The target is a DUF5659 domain-containing protein from Spirochaetia.

Target sequence: MEERVITTDLYEGAYYLCRGAQLANVAGKKWNGKIACELTFSSPQMAELQISFFKGEALVNLLTFRRMFGQVHALTYKEKRRCQNILKNGGSL

Starting design, an antibody Fv with chains VH and VL: VH: DVQLKQSGSSLVQPSQSLSVTCTVSGFLLIVSFIHWVRQSPGKGLEWLGVILPNGNTYYNAAFISRLSITKDNSKSQVFFKMNSLQARDTAIYYCARGLQYTESLGAMDYWGQGTSVTVSS VL: DIQVTQTPSSLSASLGGKVTITCKTSQDIKKELAWYQHKPGKGPRLLIHYASRLQPGIPSRFSGSGSGRDYSFSISNLEPEDIATYYCLQYHSDSTFGGGTKLEIK

Predicted starting complex, target first:
Amino acid sequence: MEERVITTDLYEGAYYLCRGAQLANVAGKKWNGKIACELTFSSPQMAELQISFFKGEALVNLLTFRRMFGQVHALTYKEKRRCQNILKNGGSL
Amino acid sequence: DVQLKQSGSSLVQPSQSLSVTCTVSGFLLIVSFIHWVRQSPGKGLEWLGVILPNGNTYYNAAFISRLSITKDNSKSQVFFKMNSLQARDTAIYYCARGLQYTESLGAMDYWGQGTSVTVSS
Amino acid sequence: DIQVTQTPSSLSASLGGKVTITCKTSQDIKKELAWYQHKPGKGPRLLIHYASRLQPGIPSRFSGSGSGRDYSFSISNLEPEDIATYYCLQYHSDSTFGGGTKLEIK
């Protein structure tokens, strides 16, 4: 059974990718006048992964993490740019 | 048995600060979203802000200059502080847990009992 | 900021009857709308989220529907304990409550 976790934290997201979770959605939302990129991850283990990250029990290969952070950062940047263009043109997210 | 227990009612002088502590049990604060909402006689329910698992916050723009939400995961406590209270801030203040394992930051399932705050005029 | 217009502001209905409350939003909120019941002296109670998903333990006589900018909430077979104020909440961005609907039983 797939579990889901939503986060706006790129480090948390990179960790989930390192552990084989799937990035199920990237969505920019307007929060307090700023664009927050909501990342939704899915895996049978999302609750376990989330707890391990926040308890400081998350161990990853450093080079793998660097690559996963780069991927999350790039997707977040792309989504933020898309949202900025929509807002510039008077649209709604 | 999910519970959010709030600190008791306050009478506050104008321009002073409000502090409310929300102590949670039956779930892990460290992975949870905690929202704050107030109910005032003239406006009904009003969303104030949310603290995320990583400690980041989003505040209602009308309150951002005077609102601070923090937490201590080891104590299962969330701290709400609002400065510069005036008569219009008289309300019942609630903490509430965000829905778990969803695709959204914003809906709330369990609420505290409320903290009644009166600002003398 | 997303504006939410909740109608009506008050309702009076008979036991066993049905009422419908609506919320309209200033933009498409992609079904990210919840319905709450609020009684004096208690915290609000979540009834429905994602427009139509009934929370566990909530009776099926409560229902919700809608999409885009237009959302409805209904209570059928009204009971005395349904006397409350009902609110919608959009949680697509910068969460906003509707103005509320006070339900009375005549």
């Amino acid at each position: 059974m797939e579990e889901r976790v939503i986060t706006t934290d790129l480090y948390e997201g990179a960790y989930y990718l390192c552990r084989g979770a799937q990035l199920a959605n990237v969505a920019g939302k307007k929060w307090n006048g700023k664009i927050a990129c909501e990342l939704t991850f899915s895996s049978p283990q999302m609750a376990e992964l989330q707890i391990s990250f926040f308890k400081g029990e998350a161990l990853v290969n450093l080079l793998t993490f660097r690559r996963m952070f780069g991927q999350v950062h790039a997707l977040t940047y792309k989504e933020k740019r898309r949202c900025q263009n929509i807002l510039k043109n008077g649209g709604s997210l | 048995d999910v519970q959010l227990k709030q600190s008791g009612s306050s009478l506050v002088q104008p321009s002073q600060s409000l502090s409310v502590t929300c102590t949670v049990s039956g779930f892990l604060l460290i992975v949870s979203f905690i929202h704050w909402v107030r109910q005032s006689p003239g406006k009904g329910l009003e969303w104030l802000g949310v603290i995320l698992p990583n400690g980041n916050t989003y505040y209602n723009a009308a309150f951002i200059s005077r609102l601070s939400i923090t937490k201590d995961n080891s104590k299962s406590q969330v701290f709400f502080k609002m400065n510069s209270l005036q008569a219009r801030d008289t309300a019942i203040y609630y903490c509430a847990r965000g829905l778990q394992y969803t695709e959204s930051l914003g809906a709330m399932d369990y609420w505290g009992q409320g903290t009644s705050v009166t600002v003398s005029s | 900021d997303i504006q939410v217009t909740q109608t009506p502001s008050s309702l009076s209905a008979s036991l066993g009857g049905k009422v419908t409350i609506t919320c309209k939003t200033s933009q498409d909120i992609k079904k990210e709308l919840a319905w709450y019941q609020h009684k004096p002296g208690k915290g609000p109670r979540l009834l429905i989220h994602y427009a139509s998903r009934l929370q566990p333990g909530i009776p099926s006589r409560f229902s919700g529907s809608g999409s885009g900018r237009d959302y409805s909430f209904s209570i059928s077979n009204l009971e005395p304990e349904d006397i409350a104020t009902y609110y919608c909440l959009q949680y697509h961005s910068d969460s906003t409550f509707g103005g509320g609907t006070k339900l009375e039983i005549k």

Every structure here is a computed model, and every effect described is a prediction made at the modelled binding interface, not a laboratory measurement.

### Trial 1: VH V31->E and E103->Y

This candidate makes two swaps in the starting design, the first baseline: V31->E in CDR-H1 and E103->Y in CDR-H3 (residues are numbered sequentially along each chain). It underperforms in silico by a wide margin, and the baseline stays. In the baseline, VH V31 rests against target Q50 and I51, while VH E103 makes only light contact with target I6 and E38. With both swaps in place, the model no longer settles on a reliable binding arrangement. A likely factor is the negative charge that E31 would bring to the apolar side chain of target I51, though the pair cannot be separated.

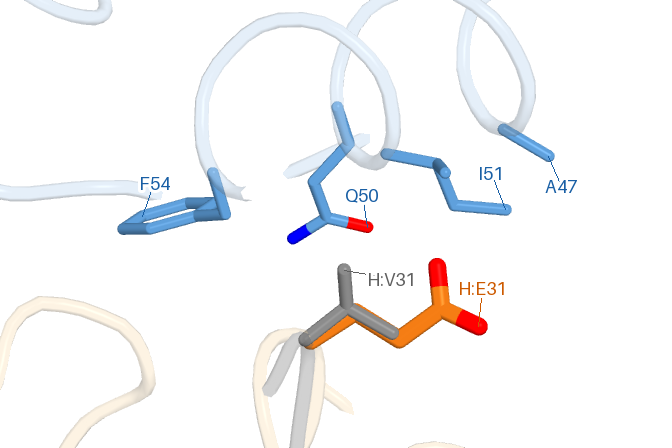
VH V31->E, old side chain gray and new one orange, laid onto the earlier design's pose beside target A47, Q50, I51 and F54 in blue. Dashes in these pictures mark polar contacts in a single prediction; the description keeps to bonds found in a majority of the models.

### Trial 2: VH F33->W and P53->E, VL D94->H and S95->V

Four swaps are made together: F33->W in CDR-H1, P53->E in CDR-H2, and D94->H and S95->V in CDR-L3. The predicted loss is large, so the baseline is unchanged. Before the swaps, VH P53 sits against target F54, and VL D94 lies along target W31 while its side chain hydrogen-bonds to the backbone of target N32. VH F33 and VL S95 have only slight contact, with target I6 and W31 respectively. Afterwards no dependable placement remains. Placing charged E53 against aromatic F54 may contribute, but four simultaneous changes leave the cause open.

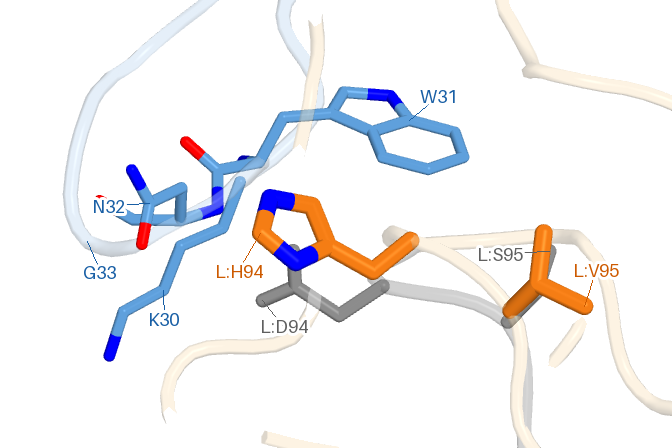
VL D94->H and S95->V, laid onto the earlier design's pose, with target K30, W31, N32 and G33.

### Trial 3: VH Y101->W and VL D94->F

Here a CDR-H3 swap, Y101->W, joins a CDR-L3 swap, D94->F. Binding is predicted to weaken greatly, and the baseline is kept. VH Y101 starts out against target V5 and A47; VL D94 has the contacts described in trial 2. The model gives no trustworthy interface for the new pair. One plausible reason is that the side chain of F94 cannot form the hydrogen bond that D94 makes to the backbone of target N32. The larger W101 could matter too, and this candidate does not say which swap does the harm.

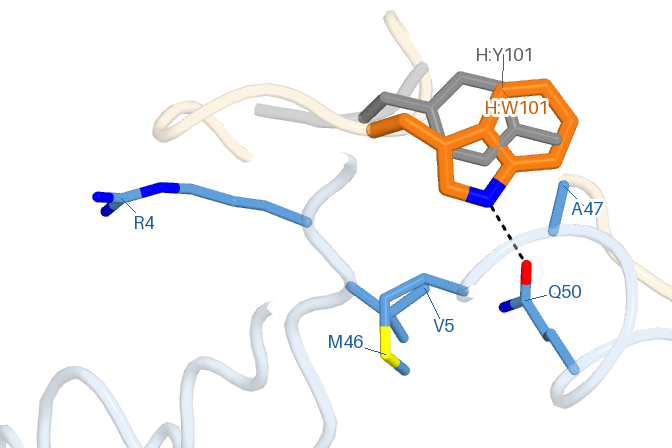
VH Y101->W, with target R4, V5, M46, A47 and Q50.

### Trial 4: VH L28->T and P53->L

This candidate combines L28->T in CDR-H1 with P53->L in CDR-H2. The modelled interface deteriorates severely; the baseline stands. VH L28 begins in contact with target I51, and VH P53 with target F54. Neither contact can be read with confidence afterwards. T28 is smaller and more polar than leucine, which probably makes it a poorer neighbor for I51. L53 is still apolar, so polarity cannot be the objection there, and the contacts do not show what is.

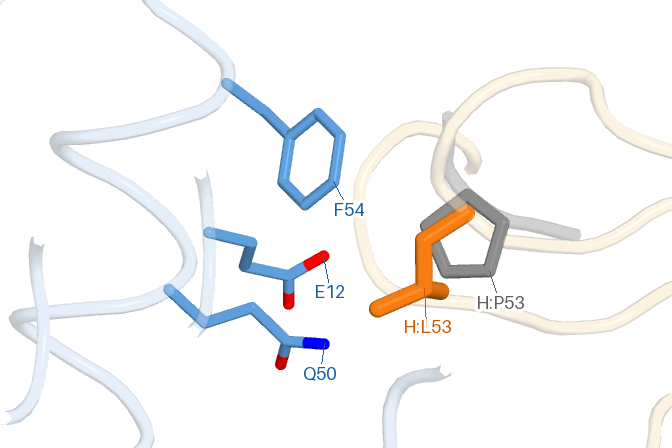
VH P53->L, laid onto the earlier design's pose, with target E12, Q50 and F54.

### Trial 5: VH Y58->F

A single swap in CDR-H2, Y58->F, removes one hydroxyl group. The predicted effect is positive, and this candidate becomes the baseline. Both the old tyrosine and the new phenylalanine lie against target W31 and A36. The ring remains and only the polar group goes, so the gain suggests that the hydroxyl earns little beside these two apolar residues. Because nothing else changes, the predicted gain belongs to this swap alone.

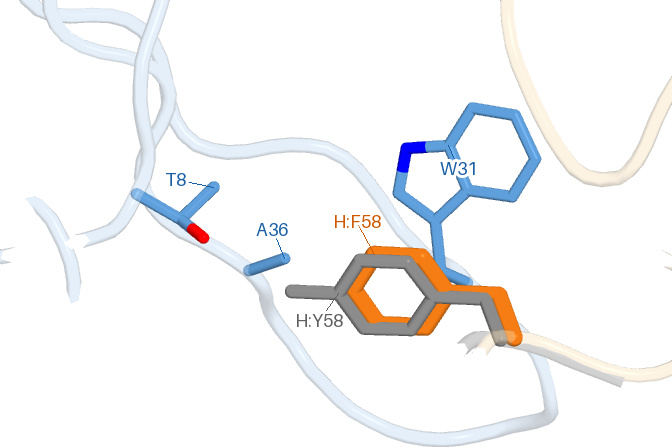
VH Y58->F, with target T8, W31 and A36.

### Trial 6: VH Y59->H

The next candidate changes the neighboring CDR-H2 residue, Y59->H. The prediction is essentially level with the baseline, which is retained. VH Y59 has only slight contact with target N32; at H59 the binder's backbone forms a hydrogen bond to that same residue. Since the bond does not come from the histidine side chain, it says little in favor of histidine itself. The modelled interface appears indifferent to this change.

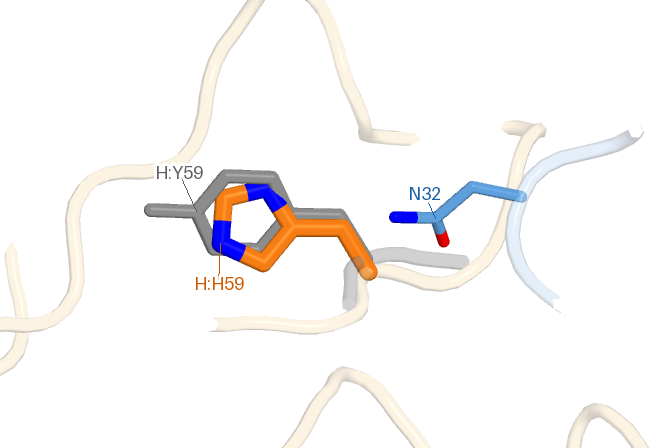
VH Y59->H, with target N32.

### Trial 7: VH I30->L and VL R53->T

Two swaps are paired: I30->L in CDR-H1 and R53->T in CDR-L2. The pair outperforms the baseline in silico and replaces it. VH I30 touches target F54, whereas L30 touches both F54 and K55. VL position 53 has no steady target contact before or after. The broader apolar contact at VH 30 is therefore the likelier source of the predicted gain, although the two swaps are never tested apart.

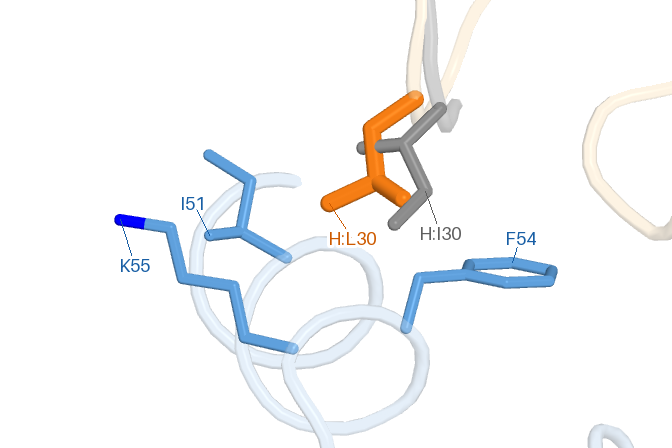
VH I30->L, with target I51, F54 and K55.

### Trial 8: VH V31->S and T57->I

This candidate carries V31->S in CDR-H1 and T57->I in CDR-H2. It shows a predicted loss, and the baseline is not replaced. VH V31 contacts target Q50 and I51. S31 keeps Q50, adding a hydrogen bond from its own backbone, but gives up I51; nearby, VH L30 also loses its contact with target K55. VH position 57 has no steady contact either way. Small, polar serine probably offers I51 too little apolar surface, and the added hydrogen bond does not make up the difference.

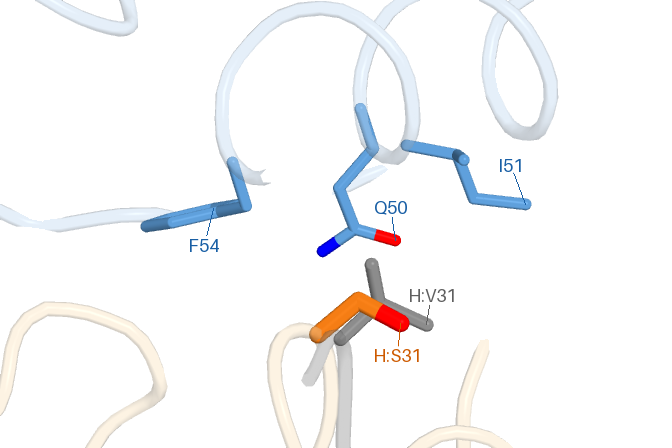
VH V31->S, with target Q50, I51 and F54.

### Trial 9: VH L30->Y and VL E32->D

Now L30->Y in CDR-H1 is combined with E32->D in CDR-L1. Binding is predicted to weaken, and the baseline holds. Yet the contacts look no poorer: Y30 reaches target I51 as well as F54 and K55, VH V31 gains contact with F54, and D32 preserves the salt bridge that VL E32 makes with target K29. The contacts do not explain this result, and neither swap can be singled out.

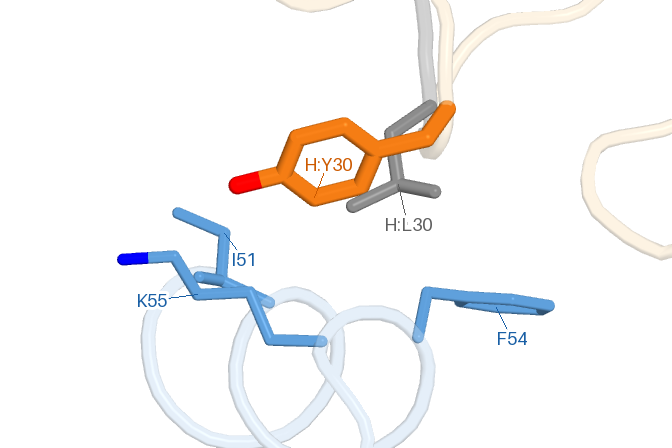
VH L30->Y, with target I51, F54 and K55.

### Trial 10: VH F58->Q, Y101->F and E103->K, VL Y91->N

Four swaps arrive together: F58->Q in CDR-H2, Y101->F and E103->K in CDR-H3, and Y91->N in CDR-L3. The predicted loss is large, leaving the baseline in place. In that baseline, VH E103 forms a salt bridge with target R4; K103 only grazes it. Q58 keeps target W31 but loses A36, F101 moves onto V5 and A47, and VL N91 drops a slight contact with W31. Elsewhere, VH F33 loses target I6, VH N54 loses its hydrogen bond to D9, and VH L105 loses W31. Setting a positive lysine near positive R4 is a probable contributor, but not a proven sole cause.

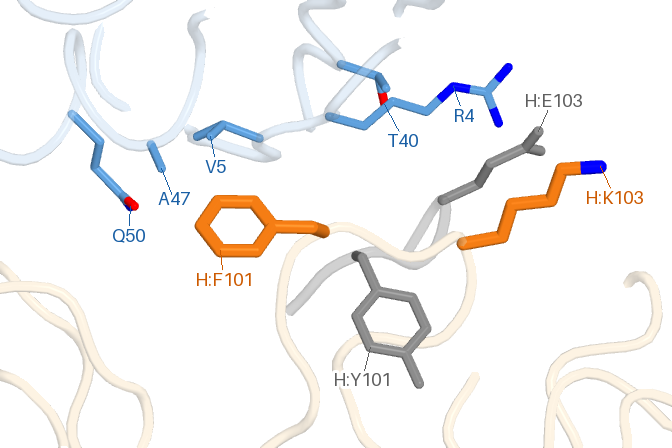
VH Y101->F and E103->K, with target R4, V5, T40, A47 and Q50.

### Trial 11: VH F33->R, Y101->F and E103->D

This candidate joins F33->R in CDR-H1 to Y101->F and E103->D in CDR-H3. The modelled interface improves, and the candidate becomes the baseline. D103 keeps the salt bridge with target R4, as expected of a side chain with the same negative charge. F101 now lies against target E3, where Y101 had only slight contact with R4. R33 has less contact with target I6 than F33 did. The gain belongs to the set, not to any one member.

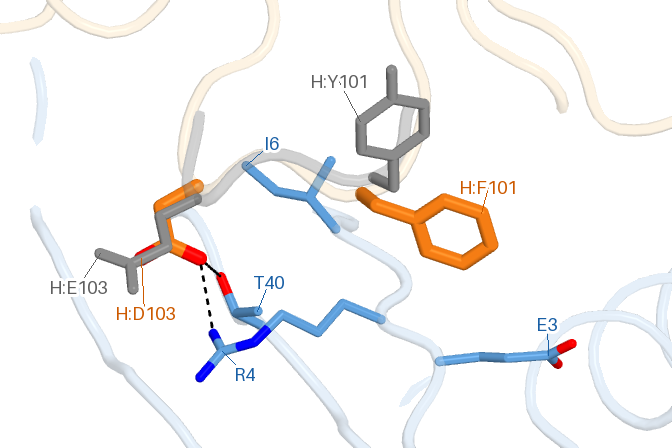
VH E103->D and Y101->F, with target E3, R4, I6 and T40.

### Trial 12: VH L30->I, P53->W and F58->L

Three apolar residues are exchanged for other apolar ones: L30->I in CDR-H1, and P53->W and F58->L in CDR-H2. The candidate falls far short of the baseline in silico, so the baseline remains. VH L30 had covered target F54 and K55, P53 had met F54, and F58 had lain against W31 and A36; none of these contacts is reliably modelled now. Size may be part of the problem, since tryptophan is much bulkier than proline, but the three swaps cannot be told apart.

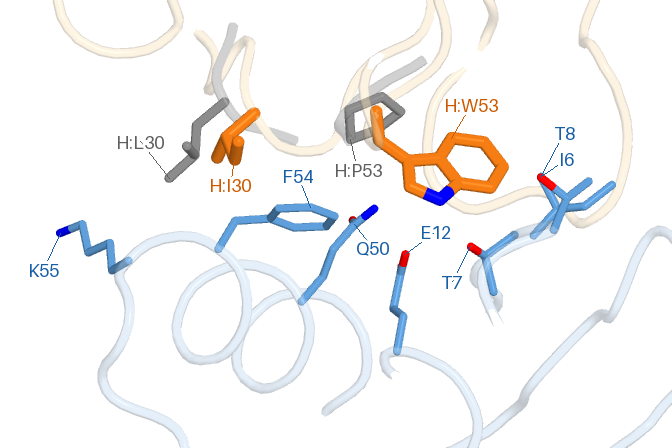
VH P53->W and L30->I, laid onto the earlier design's pose, with target I6, T7, T8, E12, Q50, F54 and K55.

### Trial 13: VH L99->K, Q100->L and A107->L, VL S95->P

Three CDR-H3 swaps, L99->K, Q100->L and A107->L, accompany S95->P in CDR-L3. There is a predicted gain, and this candidate is the new baseline. The three VH positions have no steady target contact before or after. VL S95 only skims target W31, while P95 rests firmly against it. Apolar proline probably suits that aromatic surface better than serine, though the VH swaps could still contribute in ways the contacts do not show.

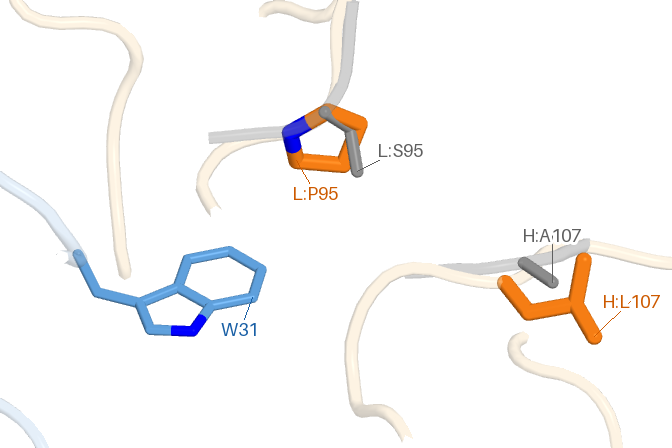
VL S95->P and VH A107->L, with target W31.

### Trial 14: VH L28->M and S104->Y, VL S93->I

The swaps are L28->M in CDR-H1, S104->Y in CDR-H3 and S93->I in CDR-L3. The predicted effect is negative, and the baseline is kept. M28 maintains contact with target I51. Y104 still touches I6 lightly but loses the slight contacts S104 had with K29 and E38. VL I93 presses more closely on target K29 and K30 than S93 did. An apolar isoleucine may be a poor match for two charged lysines, but the loss cannot be assigned to one swap.

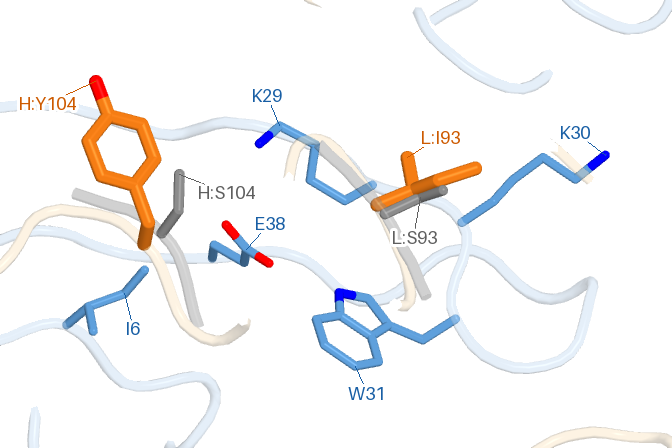
VL S93->I and VH S104->Y, with target I6, K29, K30, W31 and E38.

### Trial 15: VH Y59->W

One CDR-H2 swap is made, Y59->W. The prediction barely moves, and the baseline stays. As with H59 earlier, the binder's backbone at W59 forms a hydrogen bond to target N32, where Y59 had only slight contact. Two quite different side chains have now left the prediction nearly unchanged, so this position seems tolerant.

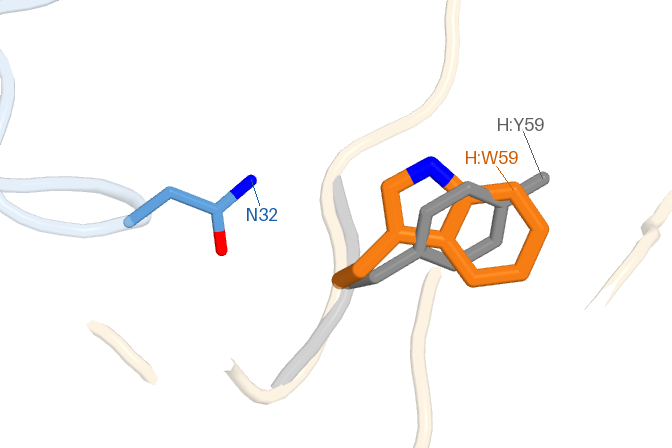
VH Y59->W, with target N32.

### The best design and what the target wants

The best design is the candidate from trial 13, with a large predicted gain over the starting design.

Final design: VH: DVQLKQSGSSLVQPSQSLSVTCTVSGFLLLVSRIHWVRQSPGKGLEWLGVILPNGNTFYNAAFISRLSITKDNSKSQVFFKMNSLQARDTAIYYCARGKLFTDSLGLMDYWGQGTSVTVSS VL: DIQVTQTPSSLSASLGGKVTITCKTSQDIKKELAWYQHKPGKGPRLLIHYASTLQPGIPSRFSGSGSGRDYSFSISNLEPEDIATYYCLQYHSDPTFGGGTKLEIK

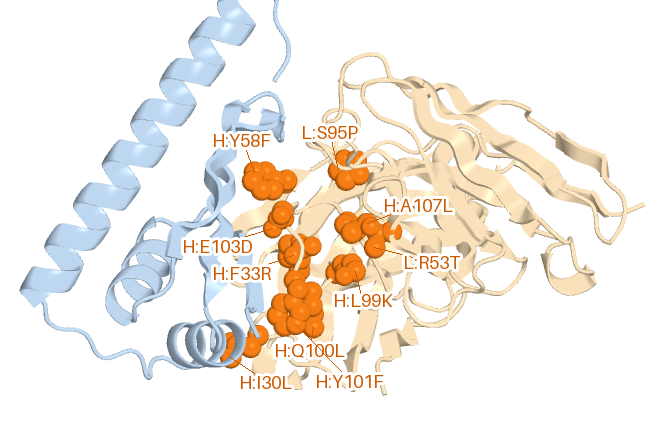
The whole final complex, target pale blue and binder pale orange, with the side chains that differ from the start as orange spheres.

The predictions favor an apolar VH surface facing target I51 and F54. L28, L30, V31 and P53 supply it. Polar or charged replacements at 28, 31 and 53 appear only in losing candidates, but so do some apolar ones at 28, 30 and 53, so shape seems to matter as well as polarity. All of those losses involve several swaps.

Around target W31 and A36, phenylalanine at VH 58 is the best-supported choice, because its gain was isolated. Q58 and L58 occur only in losing sets. VL P95 also appears to suit W31.

Charge should be matched. An acidic residue at VH 103 pairs with target R4, and VL E32 pairs with target K29; lysine at VH 103 is best avoided. VL D94 is worth keeping for its hydrogen bond to the backbone of target N32, since both replacements tried there came with large predicted losses. VH N54 and VL H92 also make hydrogen bonds in the final model, to target D9 and the backbone of L93, but neither was swapped.

VH 59 offers freedom, while VH 101 remains unsettled: phenylalanine appears in both a losing and a winning set.